Interviewer: How does an antibody grip a site where aromatic and aliphatic side chains lie among charges of both signs? That is the problem posed by bacterial ribosome hibernation promoting factor.

The target sequence is: MKLHITARHFTAPEPLKAFARQEVARLEKYYDGIIEGEVILSWEKQTQVAEVLLKVYGQRLAATEKSENIRKSITLAVDKLERQVKKYKERLHKRGNGKAEREFDARRVAAM

The starting antibody Fv is: VH: QITLKESGPTLVKPTQTLTLTCTVSGFSLTKNQVHWIRQPPGKALEWLGVIYLDGDTDYNAAFMSRLTITKDNSKNQVVLTMNNMDPVDTATYYCARNDPFYNGFDYWGQGTLVTVSS VL: DIQMTQSPSSLSASVGDRVTITCKASQDISSNLAWYQQKPGKAPKLLIYDASYRATGVPDRFSGSGYGTDFTFTISSLQPEDIATYFCQQRHGGIYTFGQGTKLEIK

Co-folded model of the target and the binder:
Amino acid sequence: MKLHITARHFTAPEPLKAFARQEVARLEKYYDGIIEGEVILSWEKQTQVAEVLLKVYGQRLAATEKSENIRKSITLAVDKLERQVKKYKERLHKRGNGKAEREFDARRVAAM
Amino acid sequence: QITLKESGPTLVKPTQTLTLTCTVSGFSLTKNQVHWIRQPPGKALEWLGVIYLDGDTDYNAAFMSRLTITKDNSKNQVVLTMNNMDPVDTATYYCARNDPFYNGFDYWGQGTLVTVSS
Amino acid sequence: DIQMTQSPSSLSASVGDRVTITCKASQDISSNLAWYQQKPGKAPKLLIYDASYRATGVPDRFSGSGYGTDFTFTISSLQPEDIATYFCQQRHGGIYTFGQGTKLEIK
Repeated sequence: MKLHITARHFTAPEPLKAFARQEVARLEKYYDGIIEGEVILSWEKQTQVAEVLLKVYGQRLAATEKSENIRKSITLAVDKLERQVKKYKERLHKRGNGKAEREFDARRVAAM
Repeated sequence: QITLKESGPTLVKPTQTLTLTCTVSGFSLTKNQVHWIRQPPGKALEWLGVIYLDGDTDYNAAFMSRLTITKDNSKNQVVLTMNNMDPVDTATYYCARNDPFYNGFDYWGQGTLVTVSS
Repeated sequence: DIQMTQSPSSLSASVGDRVTITCKASQDISSNLAWYQQKPGKAPKLLIYDASYRATGVPDRFSGSGYGTDFTFTISSLQPEDIATYFCQQRHGGIYTFGQGTKLEIK
């Protein structure tokens, strides 16, 4: 997926950006249809905030977590999104959104 | 290159006010917190306080009645003011940067020894 | 207030020895603990952050472990250049506390 990392009120060092990329990348094993992601990092005094947004077909999924540790905030936000991604995928199957599945399967068969 | 450097008097008489300046380079005070930490000779480090991005401050309770930290973002300077100095305040004074990834002090100034005596 | 108890206060060891230093917090600080090296006349240098991660450029012989209240710092094979005082440091609720330090000497 295409991922943007934004830091509000500070300059995020490269090790922090790499950590955020790794954490968000974990979500791809649960759903391969994530189009785009954004990580917004904020640091106000001792409060360190991670907001993660994912663009999937037809909607956005979002989670925000706060702690005294930016790495913990990122991990907690991604864990929250993991649950949302799994629910989104279940709703696609339940609602009979089989058009997307049929289009996906058709692309695979055509590539054969 | 990230640097911090403490400057100010090295000798202060009892009851006088100490003023130290930390001059920073390689990072912006609008995006980084700066702390003051001291070390009496042969003793442990003591955290004094922090100035946040927005200019708000927090101080160690043991010093808060005599301690003021201010900054000038355009001059890259953080200033420590400590009133009513006593010989027990003799210490090396450091300024240090807090890095959000390490959540700790990744860059320190070289320190300046301040001696308080008559 | 959180207090940090560091032990031992001093330690003498030979080159190649395994060295262990401990810090104990008076209450749960999760993993919010750092370890610093300070050589005489110099400012402290960050070695370990978040209890167990090495800072950039820190040799593999330095390591940390622990969670909650009990933390351990280890030098797996002591080198002559490791002569220093070592400090733990916690952060909780915007307050910073340092351990008393461990002075490490080579026999």

Designer: It has to match both kinds of surface at once. Every structure and outcome here is a prediction, with no binding measurements behind it. Numbering runs sequentially along each chain.

Interviewer: The first candidate is heavy-chain Phe101Met + light-chain Asn32Tyr. The phenylalanine, in CDR-H3, rests against target Pro15, Leu16 and Arg71, while the asparagine grazes target Asn69. What happens?

Designer: Predicted affinity is lower, and no reliable binding mode emerges. Losing the ring may cost packing, but either substitution could be responsible.

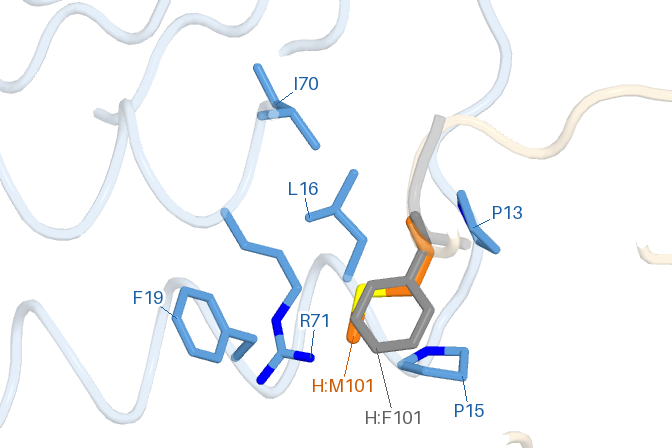
Heavy-chain Phe101Met near target Pro15, Leu16 and Arg71, with the old side chain gray, the new one orange and target residues blue. Each close-up shows one of several predicted models, with close polar atoms joined by dashes; the discussion ignores those that don't recur across predictions.

Interviewer: What about heavy-chain Asp56Glu, lengthening a CDR-H2 residue that forms a salt bridge with target Lys45?

Designer: Predicted affinity is essentially unchanged. Glutamate keeps the bridge, so the extra length seems to add nothing.

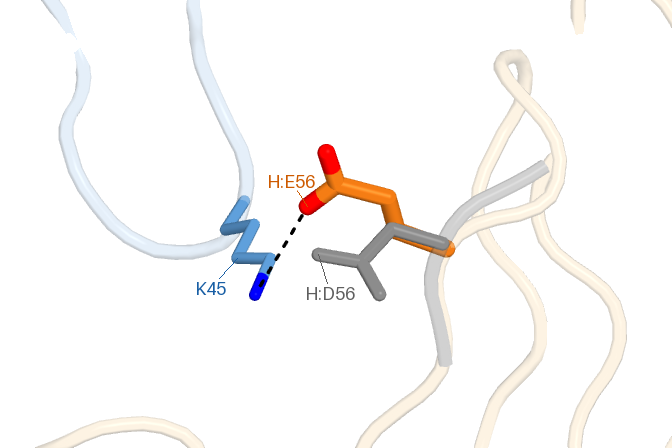
Heavy-chain Asp56Glu beside target Lys45.

Interviewer: Light-chain Asp50Val replaces a CDR-L2 residue that hydrogen-bonds to target Asn69 and pairs with target Arg71.

Designer: It is disfavored by the calculation. The pose is uncertain, but valine can supply neither polar interaction, a likely reason.

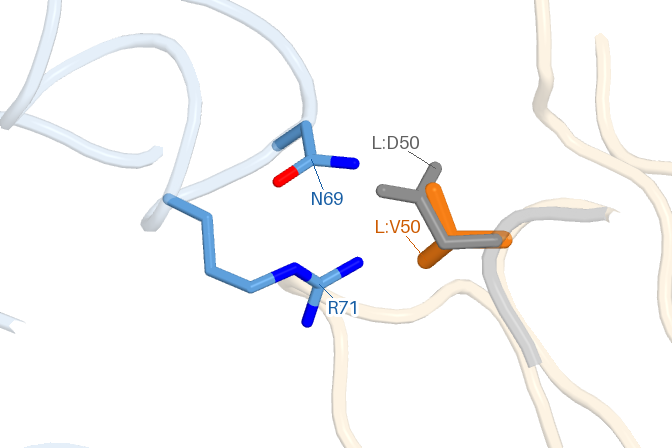
Light-chain Asp50Val laid onto the earlier design's pose, with target Asn69 and Arg71.

Interviewer: And heavy-chain Tyr52Ala + light-chain Arg91Lys? The tyrosine lies against target Lys45, and the arginine engages both the charge and backbone of target Glu68.

Designer: The pair underperforms in silico, with no dependable pose. Lost packing or lysine's different hydrogen-bonding geometry could contribute. The starting Fv remains the parent sequence.

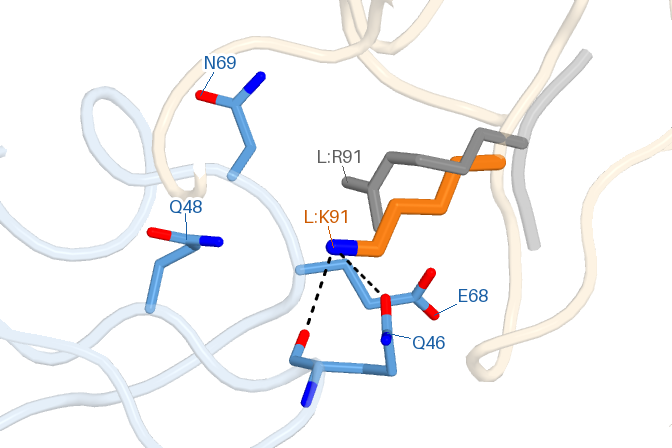
Light-chain Arg91Lys near target Glu68 and Asn69.

Interviewer: Heavy-chain Leu53Tyr changes a CDR-H2 residue touching target His9. How does it fare?

Designer: Predicted affinity is higher, and this becomes the parent sequence. Tyrosine keeps that contact, while heavy-chain Lys31 trades packing against target Phe10 for a backbone hydrogen bond, and heavy-chain Asn32 bonds to target Thr11. The ring may help seat the neighboring loop.

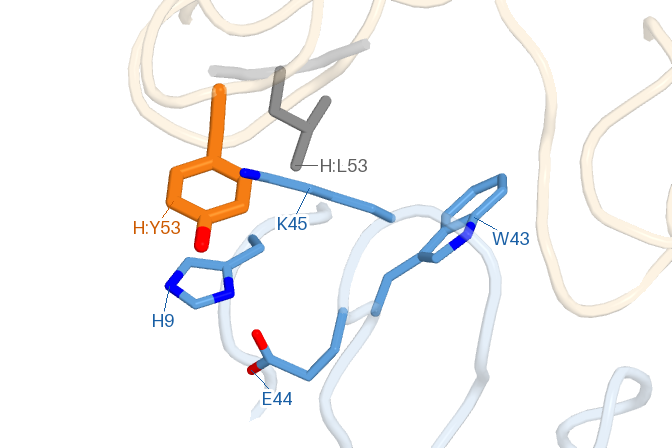
Heavy-chain Leu53Tyr with target His9, Trp43, Glu44 and Lys45.

Interviewer: Light-chain Gly93Tyr adds a ring where the CDR-L3 backbone bonds to target Glu68.

Designer: The calculation is indifferent, so glycine stays. Tyrosine keeps the bond and leans on that glutamate, but the bonds to target Thr11 disappear, perhaps offsetting the gain.

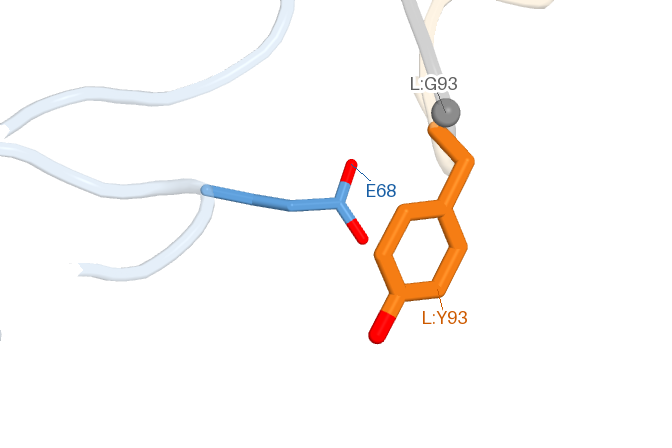
Light-chain Gly93Tyr beside target Glu68.

Interviewer: What of heavy-chain Asp54His, at another salt bridge to target Lys45?

Designer: Predicted affinity is lower, and the candidate is dropped. Without a trustworthy pose, I can only suggest that a bulkier, mostly neutral ring suits this spot poorly.

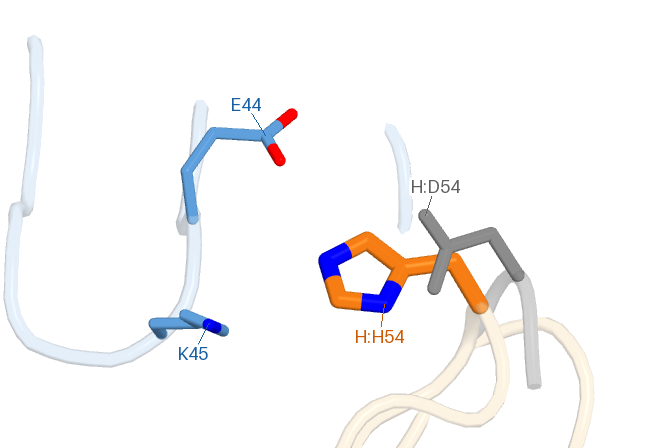
Heavy-chain Asp54His near target Glu44 and Lys45.

Interviewer: Heavy-chain Pro100Ser alters a CDR-H3 residue nestled against target Phe10, Trp43 and Ile70.

Designer: It underperforms in silico, so proline stays. Serine still touches the aromatics but loses the isoleucine. Proline's rigid, nonpolar ring probably both fills this patch and shapes the loop.

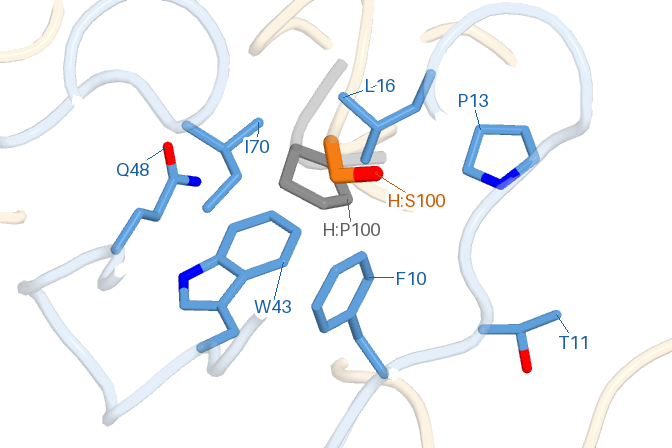
Heavy-chain Pro100Ser among target Phe10, Trp43 and Ile70.

Interviewer: Next is heavy-chain Lys31Glu + heavy-chain Thr57Ala + light-chain Ser30Asp + light-chain His92Asn. The lysine's backbone bonds to target Phe10, the histidine brushes target Glu68, and the others make no lasting contact.

Designer: The set is favored by the calculation and carried forward. Those contacts persist, and light-chain Asp30 gains a salt bridge to target Lys72. Better charge matching is plausible, though no substitution can take sole credit.

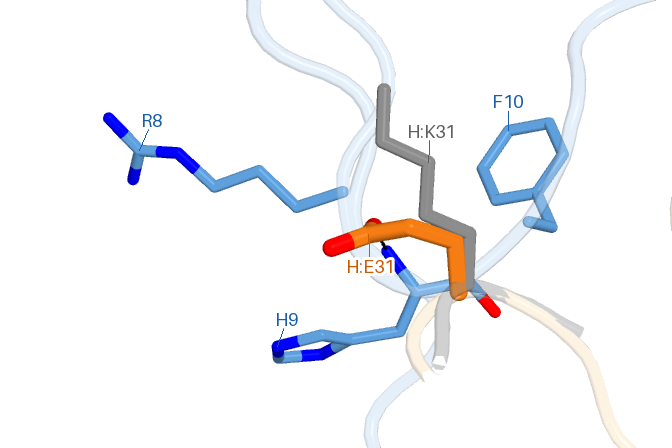
Heavy-chain Lys31Glu near target Arg8, His9 and Phe10.

Interviewer: Heavy-chain Asn32Ser shortens a CDR-H1 residue that now only skims target His9, Phe10 and Thr11.

Designer: It outperforms the parent sequence in silico and replaces it. Serine lightly touches target His9 and Trp43, and heavy-chain Glu31 loses its backbone bond to target Phe10. These contacts don't explain the gain.

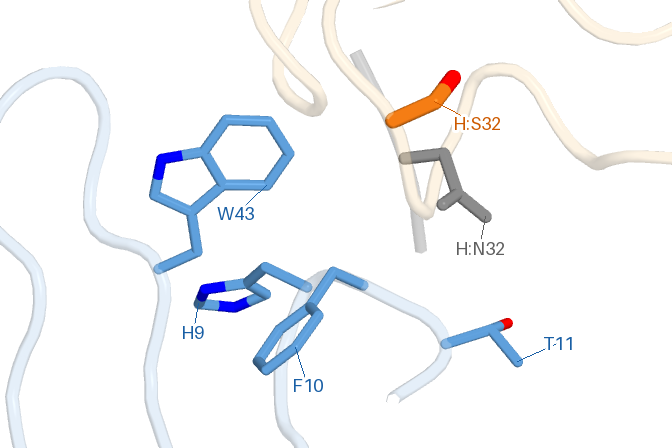
Heavy-chain Asn32Ser with target His9, Phe10, Thr11 and Trp43.

Interviewer: And heavy-chain Tyr102Thr, where CDR-H3 just reaches target Arg71?

Designer: Predicted affinity is higher, so threonine is kept. Its own contact is still marginal, but heavy-chain Pro100 now meets target Pro13. A smaller neighbor may let the loop settle differently.

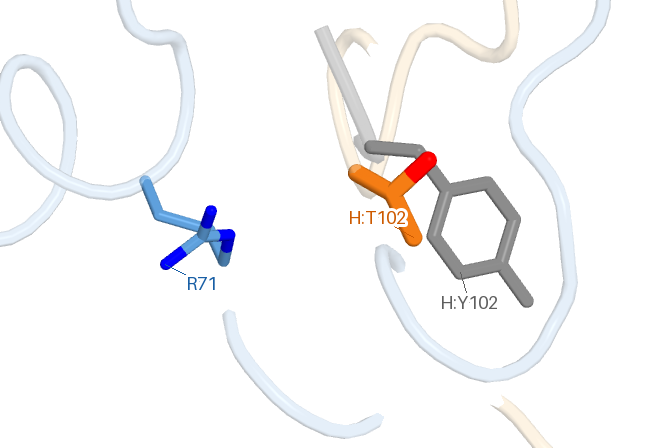
Heavy-chain Tyr102Thr beside target Arg71.

Interviewer: Consider heavy-chain Glu31Asp + Asp56Tyr + Asp58Ser + Thr102Val. On the target, the glutamate contacts Phe10 and Thr11, the aspartates engage Lys45 and Gln46 respectively, and the threonine grazes Arg71.

Designer: Predicted affinity is far lower, and none is kept. Hydrogen bonds to target Thr11 and Gln46 vanish, tyrosine cannot maintain the salt bridge, and heavy-chain Asn103 releases the backbone of target Glu68. The accumulated polar losses may explain it, but the blame cannot be divided.

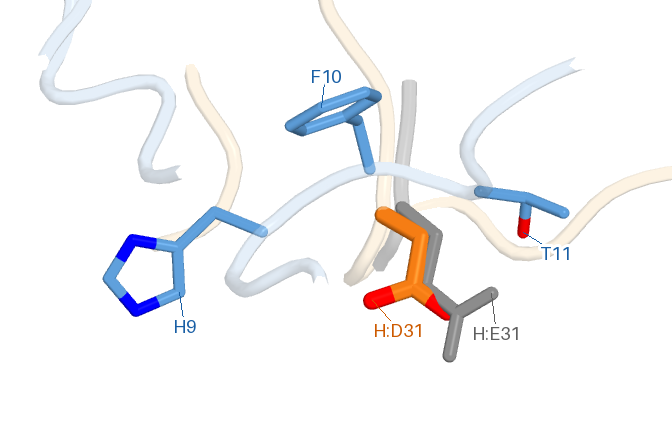
Heavy-chain Glu31Asp with target His9, Phe10 and Thr11.

Interviewer: How about heavy-chain Asn98Ile + light-chain Ile95Lys? The asparagine sits against target Trp43, while the light-chain isoleucine has no stable target contact.

Designer: The calculation favors the pair, and both join the parent sequence. The new isoleucine meets the same tryptophan, the lysine makes no steady contact, and the backbone of light-chain Gly94 gains a bond to target Glu68. A nonpolar partner may suit the indole better, though either change could matter.

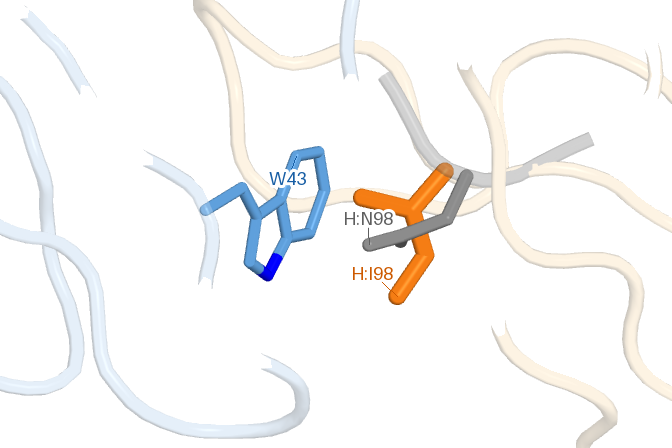
Heavy-chain Asn98Ile beside target Trp43.

Interviewer: Heavy-chain Tyr52Val removes the ring lying along target Lys45.

Designer: It comes out about level in silico and is not adopted. Valine still touches the lysine, so a ring seems unnecessary. Nearby polar contacts rearrange, and heavy-chain Asp54 loses its salt bridge, suggesting that the earlier histidine result involves more than that bridge.

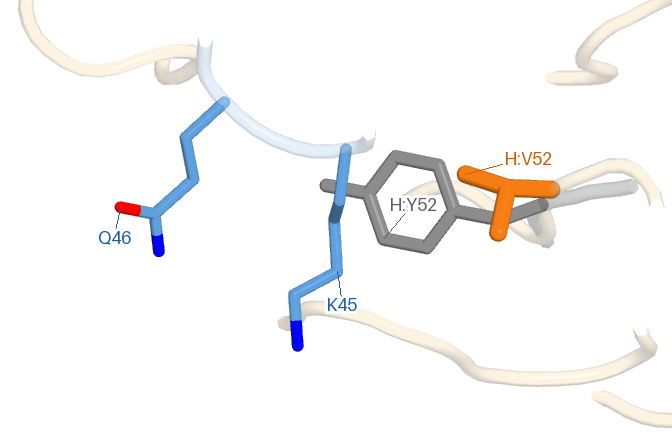
Heavy-chain Tyr52Val near target Lys45 and Gln46.

Interviewer: Heavy-chain Asn103Arg replaces a CDR-H3 amide that hydrogen-bonds to target Gln48 and the backbone of target Glu68.

Designer: It is strongly disfavored by the calculation and discarded. Arginine loses those bonds and scarcely touches the glutamate, while light-chain Tyr49 and Gly94 also lose contacts. It is probably too long here, despite its complementary charge.

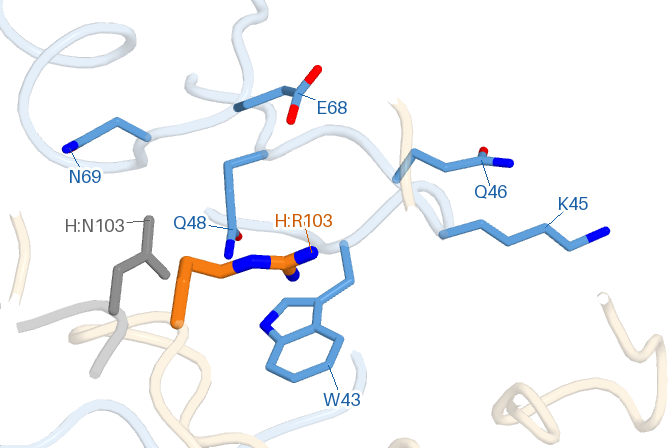
Heavy-chain Asn103Arg near target Gln48, Glu68 and Asn69.

Interviewer: Heavy-chain Asp56Gly removes a side chain paired with target Lys45. What follows?

Designer: Predicted affinity hardly moves, and the parent sequence stands. Glycine makes no lasting contact, so this bridge appears dispensable, perhaps because heavy-chain Asp54 can pair with the same lysine.

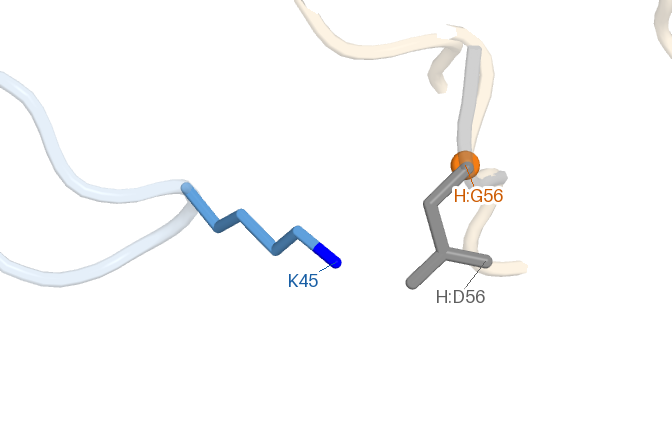
Heavy-chain Asp56Gly beside target Lys45.

Interviewer: Take heavy-chain Gln33His + heavy-chain Asp56Gly + heavy-chain Phe101Tyr + light-chain Gly93Asn. On the target, the glutamine contacts Trp43 and the Lys45 backbone, the aspartate pairs with Lys45, the phenylalanine meets Pro15, Leu16 and Arg71, and the glycine bonds to Glu68.

Designer: The calculation finds little difference, so none is retained. Histidine keeps the tryptophan contact but bonds to the backbone of target Glu44 instead, and the aspartate's bridge goes. Tyrosine and asparagine preserve their predecessors' contacts, which may explain the tolerance.

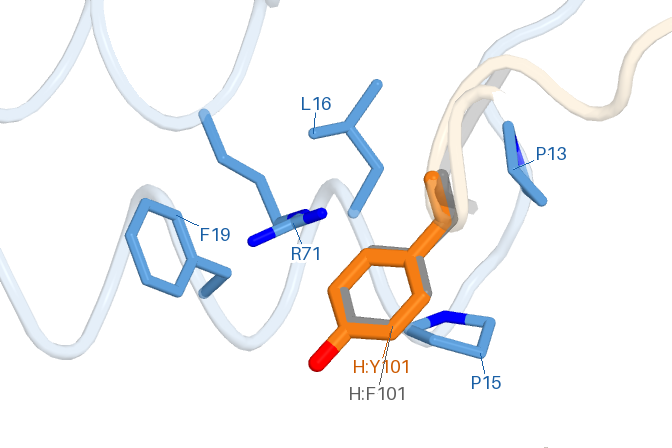
Heavy-chain Phe101Tyr near target Pro15, Leu16 and Arg71.

Interviewer: Which design is best overall?

Designer: The one carrying heavy-chain Lys31Glu + Asn32Ser + Leu53Tyr + Thr57Ala + Asn98Ile + Tyr102Thr and light-chain Ser30Asp + His92Asn + Ile95Lys. Its predicted affinity is far higher than the starting Fv's, and its interface is modelled with confidence.

Its sequence is: VH: QITLKESGPTLVKPTQTLTLTCTVSGFSLTESQVHWIRQPPGKALEWLGVIYYDGDADYNAAFMSRLTITKDNSKNQVVLTMNNMDPVDTATYYCARIDPFTNGFDYWGQGTLVTVSS VL: DIQMTQSPSSLSASVGDRVTITCKASQDIDSNLAWYQQKPGKAPKLLIYDASYRATGVPDRFSGSGYGTDFTFTISSLQPEDIATYFCQQRNGGKYTFGQGTKLEIK

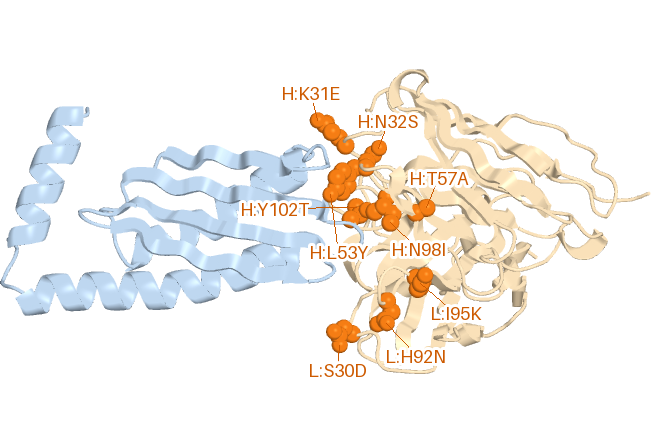
The final complex, with the target pale blue, the binder pale orange and side chains that differ from the start as orange spheres.

Interviewer: So what does this target want from a binder?

Designer: The predictions favor a nonpolar CDR-H3 core: heavy-chain Ile98 against target Trp43, heavy-chain Pro100 against target Phe10, Pro13 and Trp43, and probably an aromatic at heavy-chain 101 over target Pro15 and Leu16. Around it, they prefer tyrosine at heavy-chain 53, beside target His9, and small polar residues at heavy-chain 32 and 102.

They also favor well-fitted polar partners: heavy-chain Asn103 for target Gln48 and Glu68, light-chain Asp50 for target Asn69 and Arg71, and heavy-chain Asp54 near target Lys45. Heavy-chain 52 and 56 allow some variation, as does light-chain 93, which bonds through its backbone. The changes to avoid, by prediction, are serine at heavy-chain 100, histidine at heavy-chain 54, valine at light-chain 50 and especially arginine at heavy-chain 103.